# Nanobody swaps against a putative quinol monooxygenase from Mangrovibacterium

Target sequence: MINVIATFAVLKEQTDCFLELAEELVNETVKEAGCIEYELIRDQDSRSVFIMVEKWESKEHLDSHSNSDHFRRIIPQISKLVEQEITVRVCNKVF

Starting nanobody, numbered sequentially: QVQLVESGGGLVQAGGSLRLSCAASESTDDINSMGWFRQAPGPEREFVATIFLVGNIIYYRNSVKGRFTISRDNAKNTVYLQMNNMKPEDTAVYYCAASNSWILDDPEDVAYWGQGTQVTVSS

The two are predicted to dock like this:
């Protein structure tokens, strides 16, 4: 089990475009083998900050996700909409 | 055949800054990530920071987060490590690394290593 937290600091005027791309990414990603959770959440105070909360069965499934057609098509487009590079944290479940 | 060439190592005072660079000899389809490991006295190289080449997605070791910044120049196949507020514990040989794996935090997953550059932080 691998938990991933990906943070997107989106350009404020680009949040609608980002949400459109992110929705497509989520819809395709949840169909992937080994995808347990893949949900976008939004910071309550910093409304242009979004977080993808992910859970994958294995590192191999996460690698497959990063090689998927939808990831390689959509992520470069999202990367143009952020004010900082996308950052990830890889976590273990505690409880 | 990919070769990784590090530069920018040296001696710096505690609290100071240093910038490492790593140039890949050419782009290749079997590399998805590049990054930095370091080896202090002891048997193992430890993960420092990596960048996933699709989308420039960044992952840091917690102890360097906020102090070190990894970045990439797509045009030159070059990855940089900006090291700020350096501490004596950052003293190590720093190795550039490349892999076809997206989570490059284990030395066993590294496909290509650089030759290493010494970084020394004096108190």
């Amino acid at each position: 089990m691998i938990n991933v937290i990906a943070t997107f600091a989106v350009l404020k005027e680009q949040t609608d475009c980002f949400l459109e791309l992110a929705e497509e990414l989520v819809n395709e990603t949840v169909k992937e083998a080994g995808c347990i959770e893949y949900e976008l959440i939004r910071d309550q105070d910093s409304r242009s900050v979004f977080i993808m909360v992910e859970k994958w069965e294995s590192k191999e499934h996460l690698d497959s996700h990063s090689n998927s057609d939808h990831f390689r098509r959509i992520i470069p487009q999202i990367s143009k909409l952020v004010e900082q590079e996308i950052t990830v944290r890889v976590c273990n479940k505690v409880f | 055949q990919v070769q990784l060439v590090e530069s920018g190592g040296g001696l710096v005072q505690a609290g100071g800054s240093l910038r490492l660079s790593c140039a890949a000899s050419e782009s290749t389809d079997d590399i998805n990530s590049m990054g930095w490991f370091r080896q202090a006295p002891g048997p193992e190289r430890e993960f420092v920071a990596t960048i996933f080449l699709v989308g420039n997605i960044i992952y840091y070791r917690n102890s360097v987060k906020g102090r070190f910044t990894i970045s990439r120049d797509n045009a030159k196949n070059t990855v940089y490590l900006q090291m700020n507020n350096m501490k004596p514990e950052d003293t190590a040989v720093y190795y550039c690394a490349a892999s076809n794996s997206w989570i490059l935090d284990d030395p066993e997953d590294v496909a290509y290593w650089g030759q290493g550059t010494q970084v020394t932080v004096s108190s």

All structures and outcomes here are computed predictions, untested by experiment.

## G55N

Against the starting design, G55N likely loses heavily on binding. G55 in CDR2 grazes target I75, S79, E85 and I86, while the asparagine candidate cannot be placed reliably. The site may lack room for a side chain, or the loop may need glycine's flexibility.

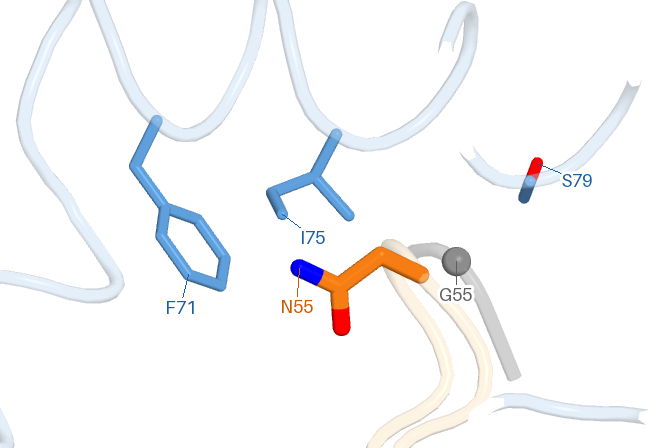
G55N laid onto the earlier pose, with the old residue gray, the new one orange, and target F71, I75 and S79 blue. These views use one predicted model apiece and draw its polar contacts as dashes; the description keeps to bonds found in a majority of the models.

## I103Q

I103Q is predicted to weaken binding sharply. I103 in CDR3 rests against target L62 and hydrogen-bonds through its backbone to target K59. With glutamine, no dependable binding mode emerges, perhaps because a polar amide fits this hydrophobic spot poorly.

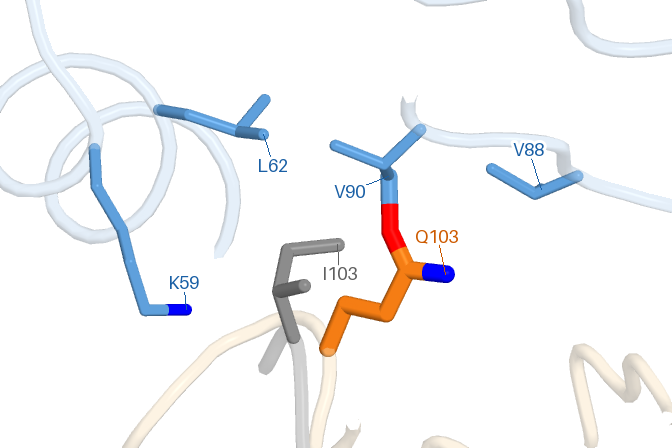
I103Q beside target K59, L62, V88 and V90.

## V54I/W102S

When V54I/W102S is modeled, the complex is essentially unaffected, and neither swap is kept. I54 in CDR2 meets target R72 and P76 as valine does. In CDR3, S102 gives up tryptophan's packing against target S66 and F71 but adds a hydrogen bond to target D63, while binder N56 gains one to target E85. These polar gains may offset the lost ring.

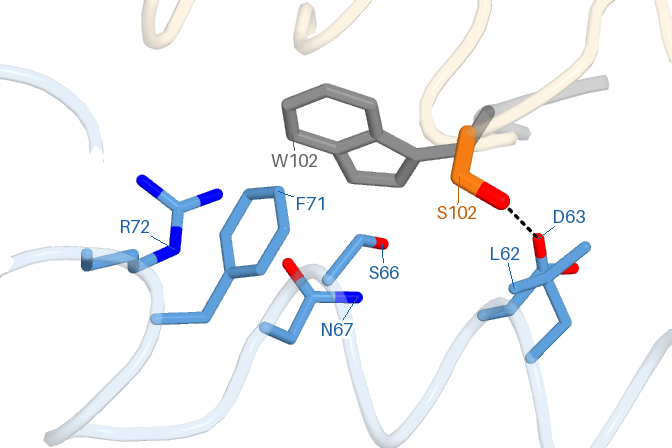
W102S near target D63, S66 and F71.

## D105N

Predicted affinity after D105N stands about level with that of the starting design, which remains the best design so far. Neutralizing this CDR3 aspartate removes its salt bridge to target K59. That bridge seems dispensable, possibly because binder D109 pairs with the same lysine.

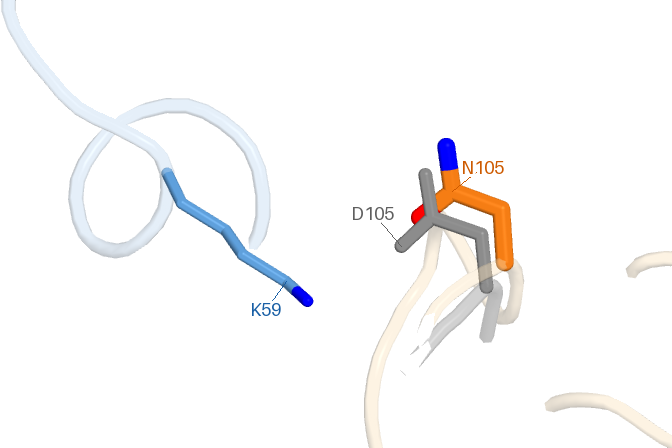
D105N beside target K59.

## G55D/Y59R/I103W

With G55D/Y59R/I103W introduced, computed affinity falls steeply. The candidate has no reliable placement, so its contacts cannot be read. It alters two positions that already look sensitive, along with CDR2's Y59, which normally lies against target V88 and V90. No single swap can be blamed.

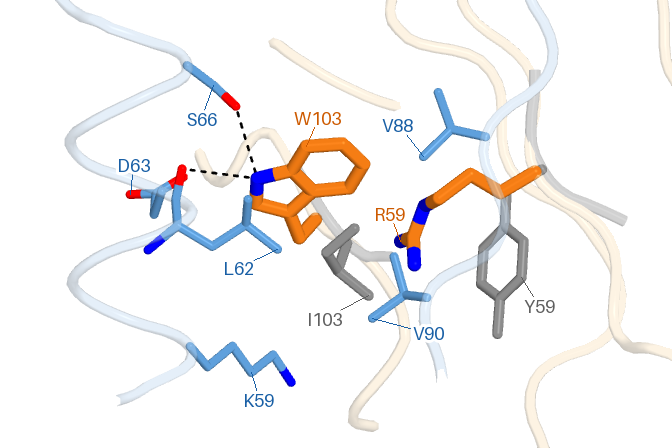
I103W and Y59R with target K59, L62, V88 and V90.

## E108D

If we introduce E108D, we expect steady binding. Neither acid at this CDR3 position makes lasting contact with the target, which probably explains why length matters little. The swap is not kept.

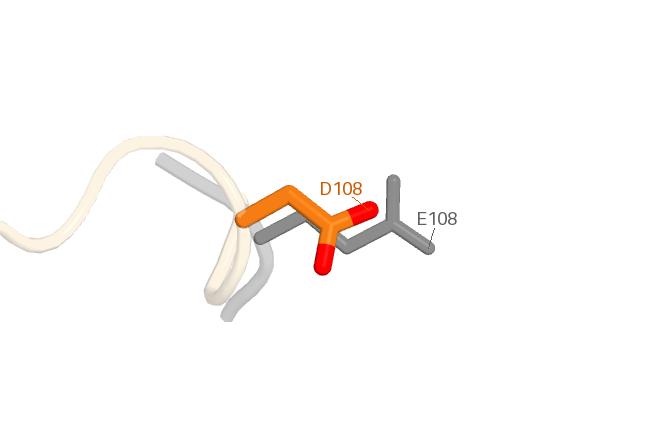
E108D, with no target residue close enough to draw.

## Y59R

Against the best design so far, Y59R likely ties on binding and is set aside. Arginine still covers target V88 and V90, plausibly with its hydrocarbon stem, although binder D105 loses its salt bridge. This tolerance points toward G55D, I103W or the combination as the trouble in the earlier triple swap.

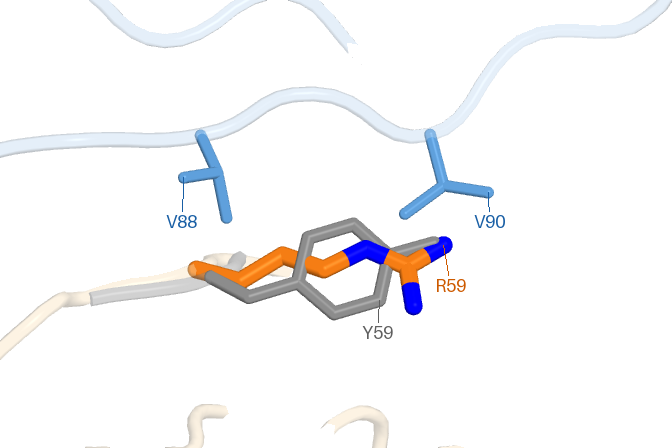
Y59R against target V88 and V90.

## Y59F/I103V/D109T

Y59F/I103V/D109T greatly weakens predicted binding. Binder F59 keeps tyrosine's contacts. In CDR3, V103 touches target K59 and L62 but lacks the backbone hydrogen bond to that lysine, and T109 loses the salt bridge to it. A looser hold on target K59 may be responsible, though the swaps are not separated here.

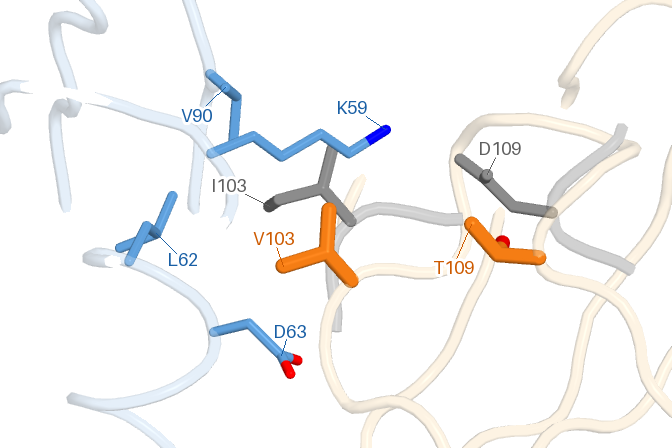
I103V and D109T near target K59, L62, D63 and V90.

## I31V/I58V

When I31V/I58V is modeled, the complex is stabilized, making this the best design so far. Position 31 in CDR1 has no lasting target contact before or after. V58 in CDR2 retains the packing against target E85 and the backbone hydrogen bonds to target I86 and V88, and adds contact with target T87. Valine suits this strand-like pairing, but either swap could contribute.

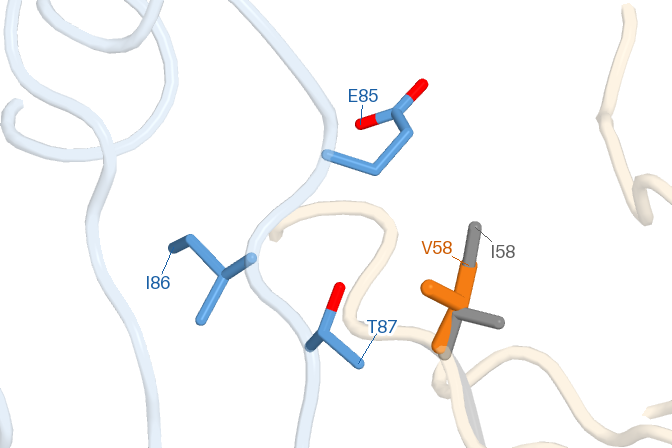
I58V alongside target E85, I86 and T87.

## W102F

Predicted affinity after W102F stands above that of the best design so far, and the swap is carried forward. In this background, both rings sit against the target helix at L62 and S66, with a backbone hydrogen bond to target D63. The unchanged contacts do not explain the gain, though the smaller ring may fit more comfortably.

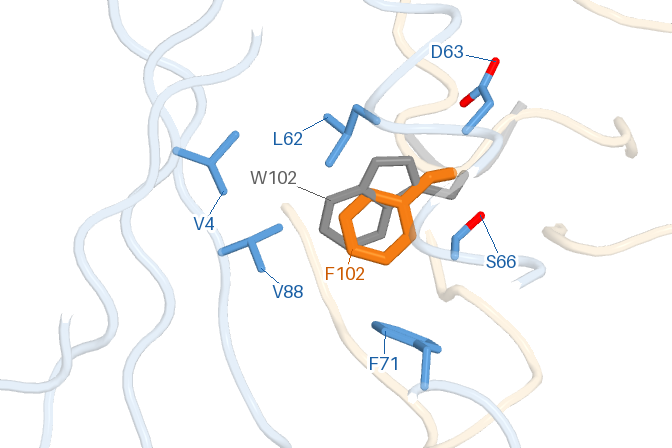
W102F among target L62, D63, S66 and F71.

## D30S/S101R/A111L

With D30S/S101R/A111L introduced, computed affinity rises, and all three swaps are kept. In CDR3, S101 only brushes target K59 and D63, whereas R101 lies against both and forms salt bridges with target E60 and D63. Binder V54 also gains contact with target F71. Positions 30 in CDR1 and 111 in CDR3 stay off the interface, so the arginine's match to the acidic patch is the likeliest explanation, although this candidate does not isolate it.

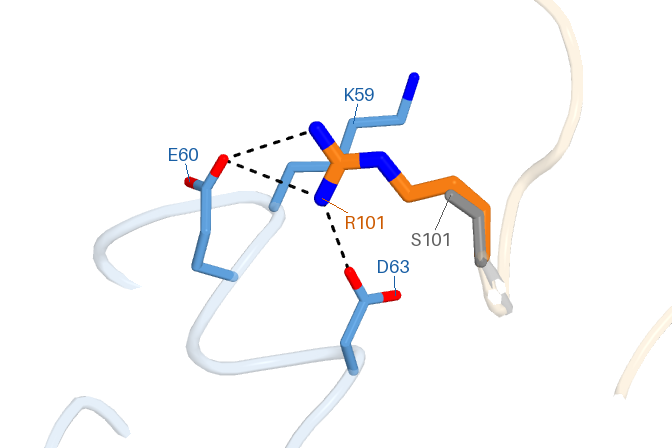
S101R beside target K59, E60 and D63.

## N32S/Y59P/F102L

If we introduce N32S/Y59P/F102L, we expect much looser binding. Binder P59 loses target V90 and only skims V88, and binder V58 loses target T87, while L102 preserves phenylalanine's contacts. There are gains too: S32 in CDR1 hydrogen-bonds to target N67 and R72, binder V54 reaches target I75, and binder Y60 engages target V88 and R89. Proline's poor coverage of the valines, or strain in its strand, may outweigh these.

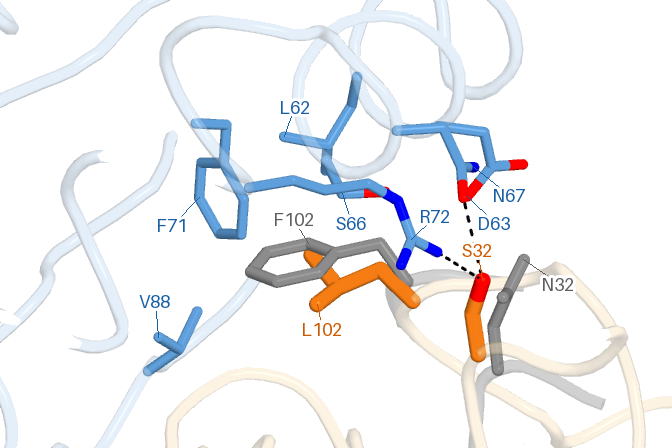
F102L and N32S with target L62, S66, N67 and R72.

## N32S/F102I/D106Y

Against the best design so far, N32S/F102I/D106Y likely loses on binding. Binder S32 only grazes target R72, and Y106 in CDR3 gains a marginal contact with target K59. I102 keeps phenylalanine's contacts and adds packing against target D63. The contacts offer no clear cause, although the missing aromatic ring may matter.

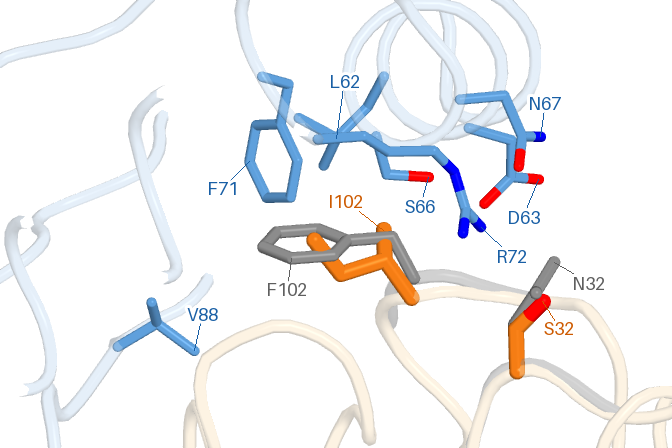
F102I and N32S with target L62, D63, S66 and R72.

## V58L/Y59F/F102Y

V58L/Y59F/F102Y has little effect on predicted binding and is not carried forward. These conservative swaps preserve the old contacts, while binder Y102 adds target F71 and binder N56 settles against target E85. The extra contacts bring no evident benefit.

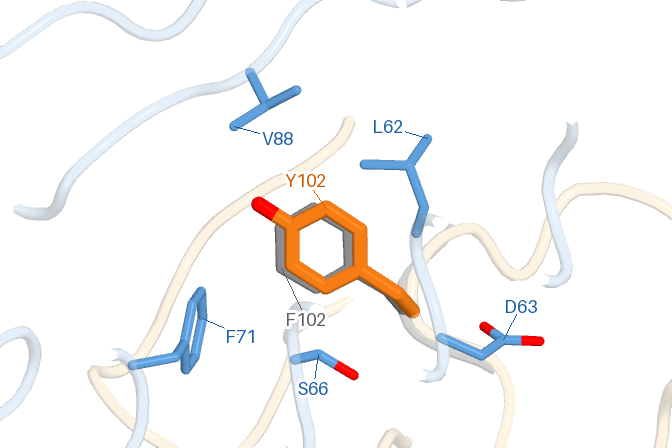
F102Y among target L62, D63, S66 and F71.

## F52H/R101S

When F52H/R101S is modeled, the complex is destabilized. F52 in CDR2 leans on target S66 and F71, and histidine keeps only F71. Returning to serine at binder position 101 removes the salt bridges to target E60 and D63. This fits a useful role for arginine, but both losses may count.

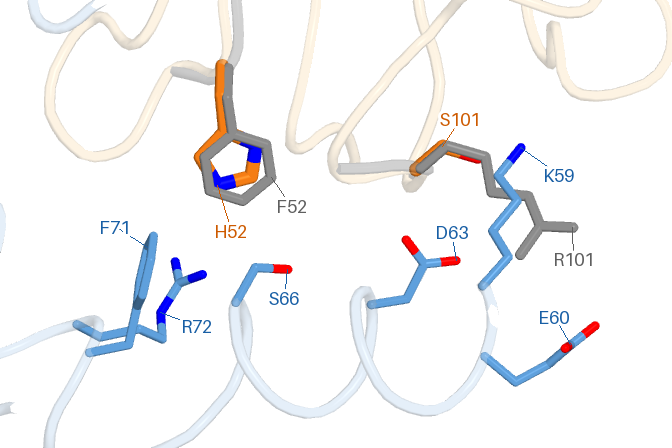
R101S and F52H near target E60, D63, S66 and F71.

## F52H/N56G/R101S

Predicted affinity after F52H/N56G/R101S stands far below that of the best design so far. H52 again loses target S66, and S101 replaces arginine's salt bridges with a hydrogen bond to target K59. Position 56 in CDR2 skims target E85 and I86 either way, yet binder Y59 loses target V90 and binder D105 loses its salt bridge. Glycine may deepen the loss by loosening the loop.

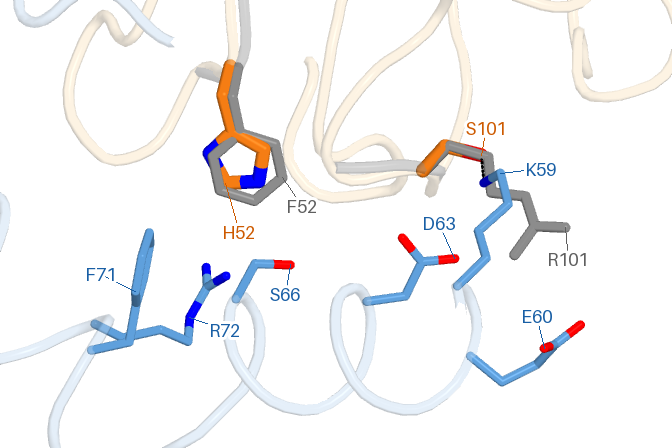
R101S and F52H with target K59, E60, D63, S66 and F71.

## D30S/I31V/I58V/S101R/W102F/A111L

The best design overall carries these six swaps. It is predicted to bind far better than the starting nanobody, with a confidently modeled interface.

Final sequence: QVQLVESGGGLVQAGGSLRLSCAASESTDSVNSMGWFRQAPGPEREFVATIFLVGNIVYYRNSVKGRFTISRDNAKNTVYLQMNNMKPEDTAVYYCAASNRFILDDPEDVLYWGQGTQVTVSS

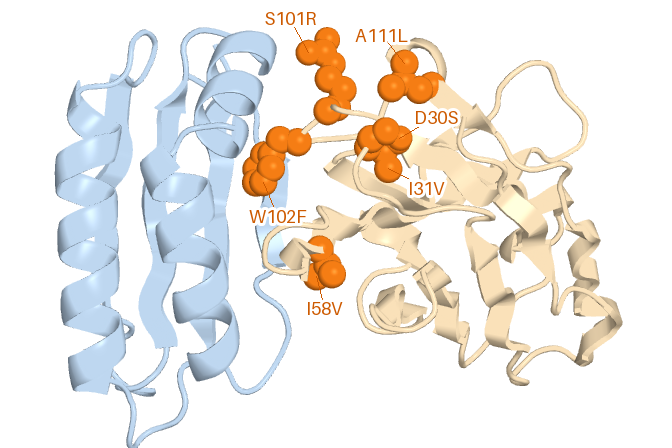
The final complex, with the target pale blue, the binder pale orange and the changed side chains as orange spheres.

## What the predictions favor

The predictions favor a binder whose CDR2 pairs with the target's E85 to V90 stretch. Binder position 58 supplies the backbone hydrogen bonds and takes an aliphatic side chain, valine in the best design. Beside it, I57 adds hydrophobic packing, and position 59 needs enough reach to cover target V88 and V90, as tyrosine, phenylalanine and arginine do. Binder F52 and V54 provide nonpolar contact around target F71.

Along the target helix from K59 to S66, the favored CDR3 has arginine at 101 facing the acids, phenylalanine rather than tryptophan at 102, and isoleucine at 103, which rests against target V90 in the final complex. An acidic partner for target K59 appears useful, although the D105 bridge alone is dispensable in the starting design.

The predictions argue against replacing binder G55 or I103. Proline at 59, glycine at 56, histidine at 52 and aliphatic residues at 102 also warrant caution, though each appears only alongside other swaps.